Antibody Fv variants against a YcfA family protein

The target was a YcfA family protein from Hyphomicrobiales, possibly a single domain of it, with this sequence: MPNLTAKELVRALERAGFVFQRQKGSHATFRHPETKRTTVVPFHSGDIKRPLLKMILLQAGLTEDDFVKFL

The starting Fv: VH: QVQLQQSGPRLVRPSQTLSLTCAISGDSISKNGNFWSWIRQSPSRGLEWLGRTNPKHPSGNKYAVSVESRITVNPDTSRNQFTLQLNSVTPEDTALYYCAREGGDEDEENHIDYWGQGTLVTVSS VL: QSALTQPASVSGSPGQSITISCTGTSSNIGDGNDVHWYQQHPDKAPKVLLYEDSKRASGVSSRFSGSKSGNTASLTISGLQAEDQADYHCQSRDIDGREVFGGGTKLTVL

Structure prediction before any mutation:
């Protein structure tokens, strides 16, 4: 799993079918219209820390193996 | 004290491009979390959200389905402003146009918290 | 047609309470999306009144309150005053991340 910026993570989530839903401060919520899962992506400078990335993927219902296919 | 100041022509001929500018004071167009939008109002359709932009969050950029083939909302970070371009206008595009900020305080979900003064645009021969 | 349905007009007398409804579908309000409310006096731009269903914007009187259940949000104005005469617009978000408005409600204070 490569290091990712918020933009790269969001691009992969969009390829996986997630759609931007709402913004609160620097946090963006994405939702998959079919599975109804949501996940929250913080837009801060630099790469997303590995523990945070794992939590974002868990909330999205994505494994790392499945997610890599959308990079 | 965020203020949005609109400018642009008020009369546009059919088939031409409607262009409006919104200048931002008291905030930066590039600030995380805020989106910059255009909304129009007519007696027959009421308020109609047209789309939003943010240079740092392009995945959140969206346009209304009704205009998505004709609209562009462009940020201009060097001038701290954003523009509406609506191509191939018809008289149905006659409306009062507002620019707006979709924002809020840190713990608030984005909502339209600041509006420009409005520009009435007439599309007529 | 507006994505959200509001009554075209409501009226009330000073001191009364009135409620304005805003009804959507399972793809916007019914999908759990928040509702925001805007007040618009004649010849003026709208201004935010309530956000996140029920939270009052800065400077908004506690006479204004909001609620949401199922596909319907409600704006209630208690102790109606002459200056409350205005148009009221609801807004929510669809599942595609686009913003949608109601058709607006003209409140007349008699």
């Amino acid at each position: 799993m490569p290091n990712l910026t918020a933009k790269e993570l969001v691009r992969a989530l969009e390829r996986a079918g997630f759609v931007f839903q709402r913004q609160k401060g620097s946090h963006a919520t994405f939702r998959h219209p079919e599975t109804k899962r949501t996940t929250v992506v913080p837009f801060h400078s630099g790469d997303i820390k590995r523990p945070l990335l794992k939590m974002i993927l868990l909330q999205a219902g994505l494994t790392e193996d499945d997610f890599v296919k959308f990079l | 004290q965020v203020q949005l100041q609109q400018s642009g022509p008020r009369l546009v001929r059919p088939s031409q491009t409607l262009s409006l500018t919104c200048a931002i004071s008291g905030d930066s167009i590039s600030k995380n979390g805020n989106f910059w939008s255009w909304i129009r109002q007519s007696p027959s359709r009421g308020l109609e959200w047209l789309g939003r932009t943010n240079p740092k969050h392009p995945s959140g950029n969206k346009y209304a389905v009704s205009v998505e083939s004709r609209i562009t909302v462009n940020p201009d970070t060097s001038r701290n402003q954003f523009t509406l371009q609506l191509n191939s206008v018809t008289p149905e595009d006659t409306a009062l146009y507002y620019c707006a900020r979709e924002g809020g305080d840190e713990d608030e979900e984005n909502h339209i918290d600041y509006w420009g003064q409005g520009t009435l645009v007439t599309v007529s021969s | 047609q507006s994505a959200l349905t509001q009554p075209a007009s409501v009226s009330g007398s000073p001191g009364q309470s009135i409620t304005i409804s805003c009804t959507g579908t399972s793809s916007n309000i019914g999908d759990g999306n928040d509702v925001h409310w805007y007040q618009q006096h004649p010849d003026k731009a709208p201004k935010v009144l309530l956000y996140e269903d029920s939270k009052r914007a800065s400077g908004v009187s506690s006479r204004f309150s909001g609620s949401k259940s199922g596909n319907t949000a409600s704006l209630t104005i208690s102790g109606l005053q002459a200056e409350d005469q205005a148009d009221y617009h609801c807004q929510s978000r669809d599942i595609d991340g686009r913003e949608v408005f109601g058709g607006g409600t003209k409140l007349t204070v008699l």

The site covered a helix (A6 to E14), the strand from V19 to K24 with the loop after it, and nearby F30, R31, P33, K36 and F43. Antibody residues carry H: or L: for the heavy or light chain, target residues have no prefix, and numbering is sequential along each chain. All structures and binding effects here were computed, and none was measured.

In the starting model, H:F35 and H:R52 rested on F20, H:H57 on F43 and H:S59 on F30. H:N110 paired its backbone with that of Q23, L:R93 hydrogen-bonded to the Q21 backbone, and L:D31 formed salt bridges with R31 and K36. This Fv was the first parent sequence, meaning the best design so far, on which each mutant was built.

With H:K56D and H:S59N, predicted binding stayed about level. H:D56 lay against K7 and F43, where the lysine had only grazed F43, while H:N59 gave up the serine's contact with F30 and just reached R11. Gain and loss may have cancelled, and neither swap was kept.

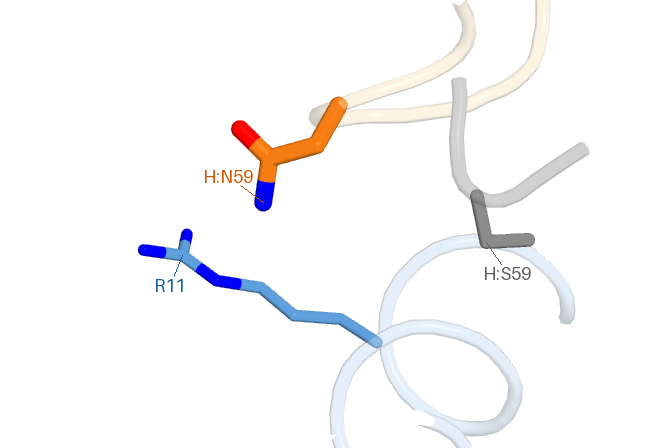
H:S59N beside R11, with the old binder laid onto the new pose; close-ups show old side chains gray, new ones orange and target residues blue. Each close-up shows one of several predicted models, with close polar atoms joined by dashes; some don't hold up in repeat predictions, and the text doesn't count them.

H:G33R with H:H57F improved the modelled interface. The histidine had leaned on F43 alone, whereas H:F57 nestled among F20, A28, F30 and F43, a nonpolar patch that plausibly suited a phenyl ring better. H:R33 settled against G25, which the glycine had only skimmed. H:S59 also gained a hydrogen bond to E14 and H:E109 a salt bridge to R22. The two swaps entered the parent sequence together.

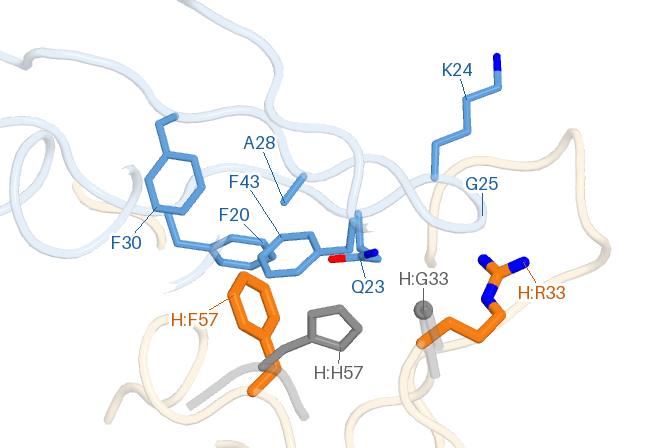
H:H57F and H:G33R with F20, G25, A28, F30 and F43.

H:R52S and L:I95T were predicted to weaken binding and were dropped. The short serine no longer reached F20. L:T95 made a backbone hydrogen bond to R31 but lost the isoleucine's packing against R31, P33 and K36, so reduced burial may have been the cost.

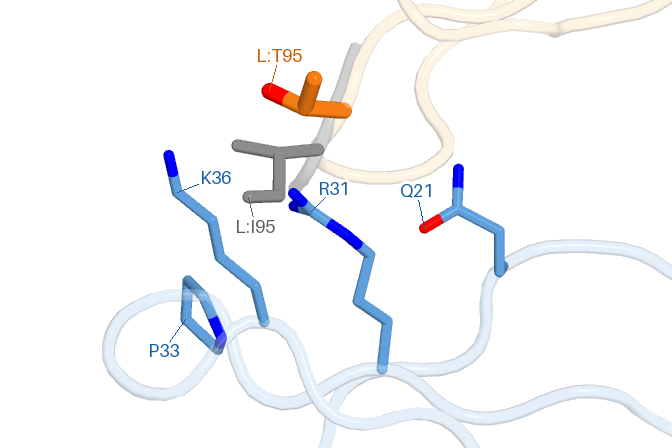
L:I95T near Q21, R31, P33 and K36.

The modelled interface deteriorated with L:E52F and L:G97A. L:F52 lost the glutamate's faint contact with K24, and L:A97, like the glycine, only brushed F20 and Q21. Removing an acid near a lysine may have hurt, though such marginal contacts explained little. The parent sequence stood.

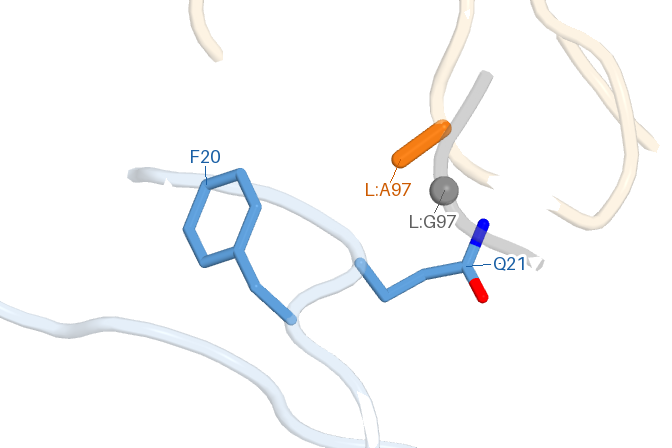
L:G97A beside F20 and Q21.

L:R93E with L:G97I made no clear difference to predicted binding and was not adopted. The Fv took a different pose, in which L:E93 lost the arginine's hold on Q21 and R22, while L:I97 pressed on V19 and P33. The new nonpolar contact perhaps offset the loss.

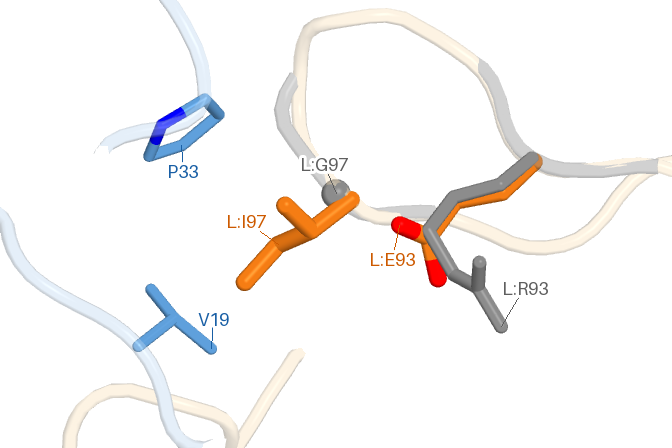
L:G97I and L:R93E with V19 and P33, the old binder laid onto the new pose.

The mutant carrying H:E106Q, L:E52Q and L:R93Y was predicted to weaken binding sharply and was discarded. Both glutamates had sat near K24, and the arginine had bonded to Q21. No reliable pose emerged, so the new contacts and the cause remained unknown.

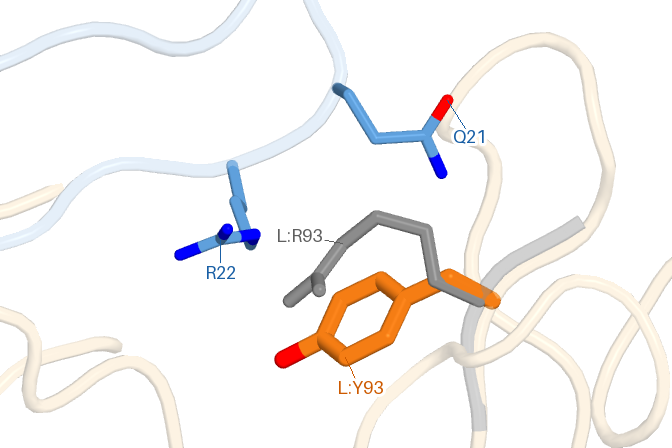
L:R93Y near Q21 and R22, with the mutant laid onto the parent's pose.

H:K56E, H:E102L and L:D96Y greatly improved the modelled interface. L:Y96 lay against P33, a common pairing of aromatic ring and proline, where the aspartate had only grazed V19. H:E56 put an acid lightly against K7, replacing a like-charged lysine that had no lasting contact. Position H:102 made no stable contact before or after, and H:N110 gained another hydrogen bond to the Q23 backbone. These modest changes did not fully explain so large a gain. All three swaps joined the parent sequence.

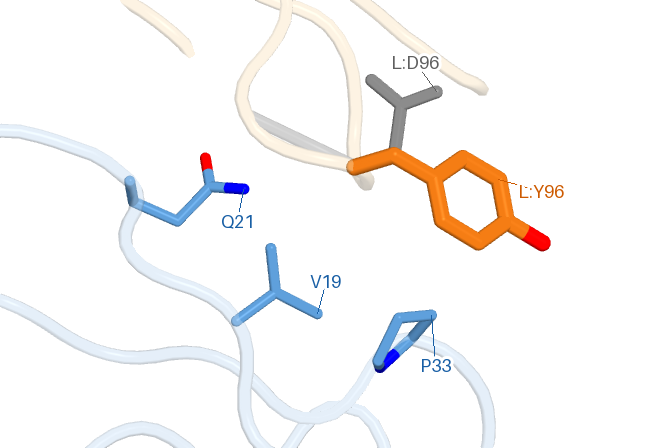
L:D96Y with V19, Q21 and P33.

Predicted binding weakened with H:R33T, H:E56F and L:R93Q, and none was retained. H:T33 still met G25, and L:Q93 still bonded to the Q21 backbone. H:F56 spread over A6, K7 and F43, but the acid near K7 and the extra H:N110 bond to Q23 were gone, which may have outweighed the added packing.

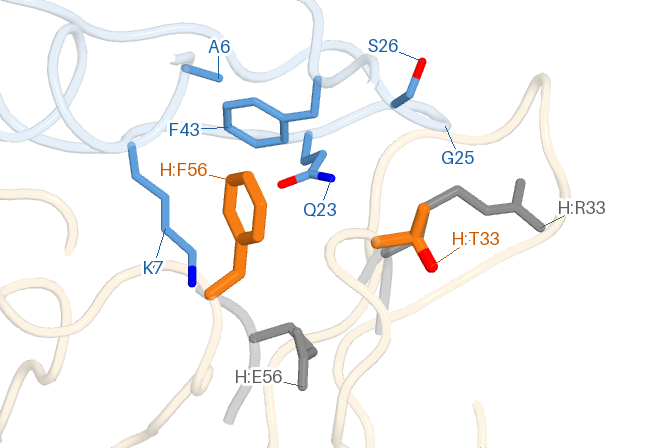
H:R33T and H:E56F with A6, K7, G25 and F43.

Under H:F35T, H:G60M and H:E109Q, the modelled interface deteriorated badly. H:M60 reached V10, F20, F30 and F43, where glycine had hardly met F20. However, H:T35 lost the ring's contact with F20, H:F57 left F20 and A28, and H:Q109 traded the R22 salt bridge for contact with Q23 and K24. The lost ring or charge seemed the likeliest cause, and the mutant was set aside.

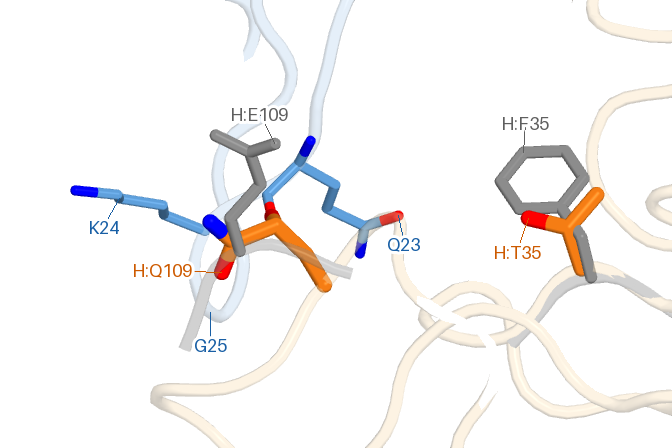
H:E109Q and H:F35T with Q23, K24 and G25, the old binder laid onto the new pose.

H:E106Y and L:I95W were predicted to weaken binding greatly and were not kept. H:Y106 preserved the backbone bond to G25 and added packing there. L:W95 only skimmed Q21, R31 and P33, losing the isoleucine's backbone bond to Q21 and its fit against P33 and K36. The indole may have been too bulky.

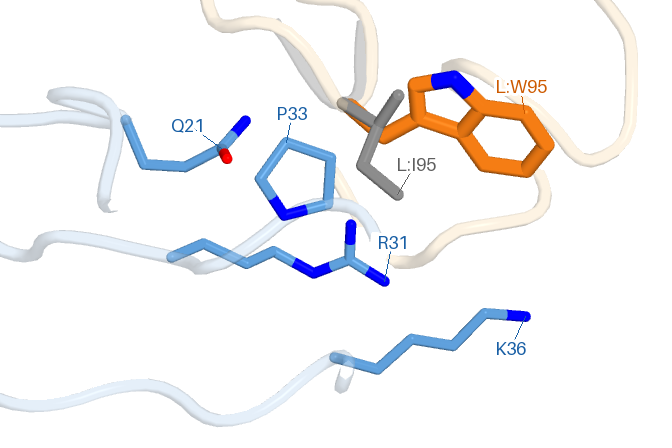
L:I95W near Q21, R31, P33 and K36.

Swapping in H:R33L and H:E56D made the modelled interface deteriorate. H:L33 exchanged G25 for Q23, S26 and F43, with a backbone bond to Q23, and H:D56 stayed at the fringe of K7. Elsewhere H:N110 lost a bond to Q23 and L:I95 slipped off P33 and K36, so the cost may have been indirect. The parent sequence was unchanged.

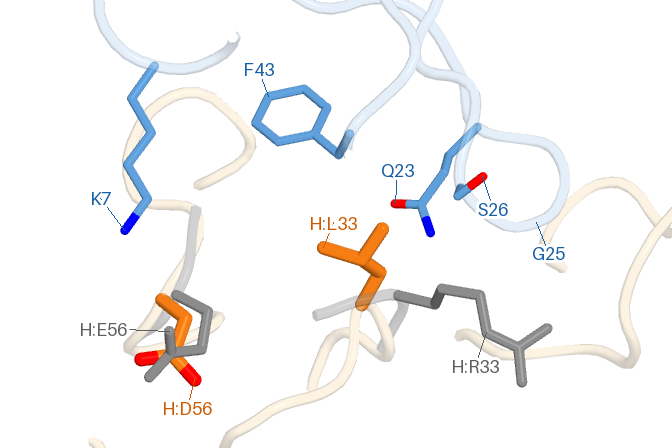
H:R33L and H:E56D with K7, Q23, G25, S26 and F43.

For H:F57I with L:I95D, the prediction was weaker binding. H:I57 held F43 but not F20, A28 or F30. L:D95 formed a salt bridge with K36 in place of the isoleucine's packing and backbone bond, and H:E56 formed another with K7. The ion pairs apparently did not repay the lost nonpolar contact, and both swaps were dropped.

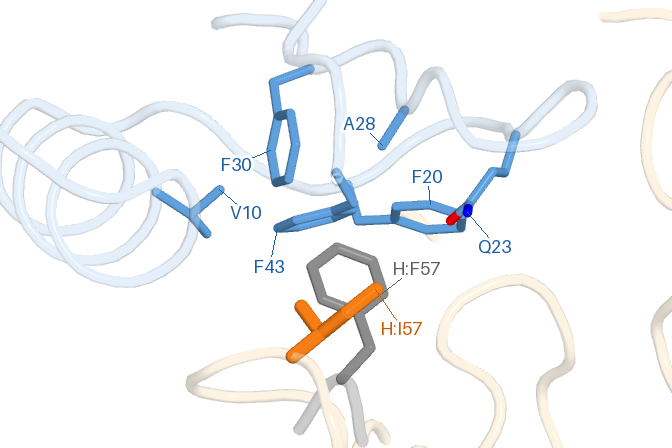
H:F57I among V10, F20, A28, F30 and F43.

H:N32F, H:F35S and H:E108W caused a steep deterioration of the modelled interface. Positions H:32 and H:108 had been peripheral; now H:F32 met K7 and F43, and H:W108 covered Q23 and the patch around F20 and F30. The pose shifted, and H:S35, H:R52 and H:F57 all lay off F20. The tryptophan may have displaced existing packing, and removal of H:F35 was again a suspect. Nothing was carried forward.

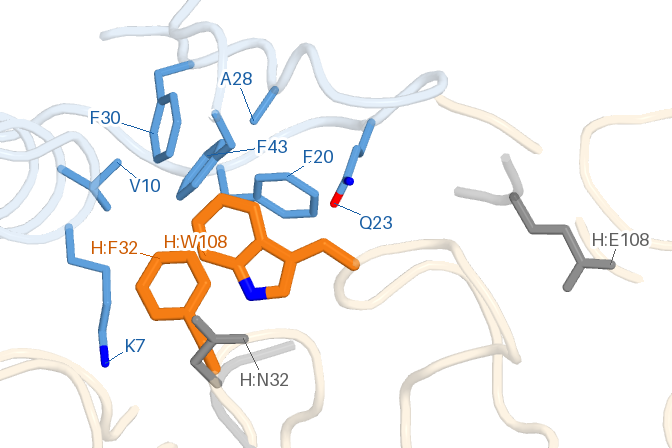
H:E108W and H:N32F with K7, F20, Q23, F30 and F43, the old binder laid onto the new pose.

H:G60L and H:N110D were predicted to strengthen binding. Where glycine had offered almost nothing, leucine filled in against V10, F20, F30 and F43, and H:F57 moved from F20 toward A6 and K7. Methionine had reached the same residues, suggesting that its companion swaps had caused that earlier decline. H:D110 kept both hydrogen bonds to Q23, with less packing. This pair went into the parent sequence.

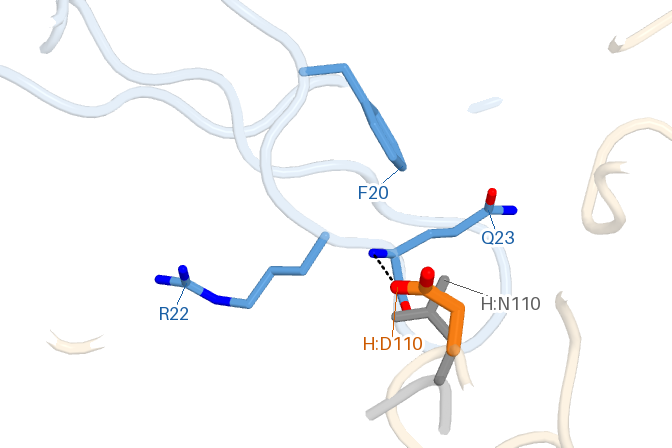
H:N110D beside F20, R22 and Q23.

With the reversion H:D110N plus L:N33Y and L:I95D, the modelled interface deteriorated. H:N110 regained packing on Q23, and L:Y33 turned a glancing contact into packing on Q21 and a hydrogen bond to R31. L:D95 stayed on P33 and added a salt bridge to R31, but L:Y96 came off P33 and L:R93 no longer lay against Q21. Those losses may have outweighed the gains, and the mutant was not kept.

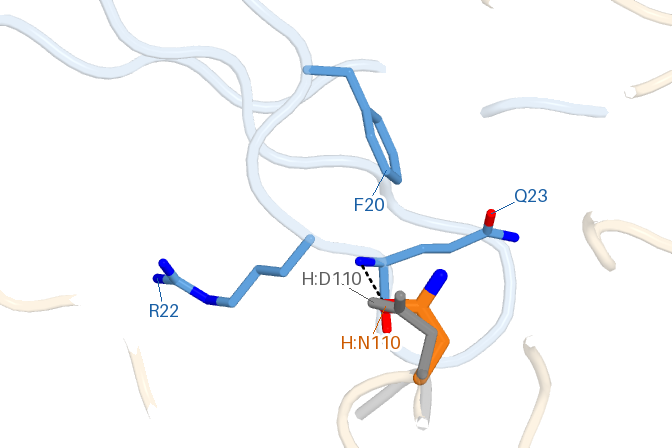
H:D110N beside F20, R22 and Q23.

The best design carried H:G33R, H:K56E, H:H57F, H:G60L, H:E102L, H:N110D and L:D96Y. Its interface was confidently modelled and far improved over the start: VH: QVQLQQSGPRLVRPSQTLSLTCAISGDSISKNRNFWSWIRQSPSRGLEWLGRTNPEFPSLNKYAVSVESRITVNPDTSRNQFTLQLNSVTPEDTALYYCARLGGDEDEEDHIDYWGQGTLVTVSS VL: QSALTQPASVSGSPGQSITISCTGTSSNIGDGNDVHWYQQHPDKAPKVLLYEDSKRASGVSSRFSGSKSGNTASLTISGLQAEDQADYHCQSRDIYGREVFGGGTKLTVL

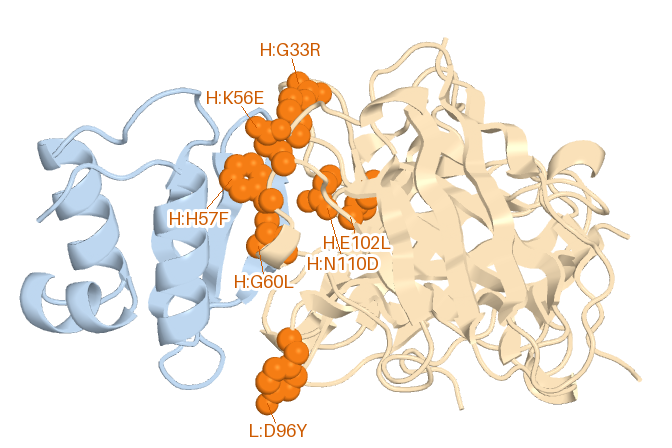
The final complex, with the target pale blue, the binder pale orange and side chains that differ from the start as orange spheres.

The predictions favored covering the target's nonpolar patch of V10, F20, F30 and F43, using phenylalanines at H:35 and H:57 and leucine at H:60. A second nonpolar contact came from L:I95 and L:Y96 on P33. Hydrogen bonds from L:R93, H:D110 and H:E106 followed the exposed backbone at Q21, Q23 and G25, and H:R33 added a backbone bond to Q23. Acids met the basic rim, with H:E56 at K7, L:E52 at K24 and L:D31 at R31 and K36.

The predictions went against mutants that shrank H:F35 or H:F57, replaced L:I95 or H:R33, neutralized the acids near K7, R22 or K24, or brought tryptophan into the interface. Because every swap came with others, these preferences were inferences. Overall, the models favored added contact that left the nonpolar packing and the bonds to Q23 largely in place.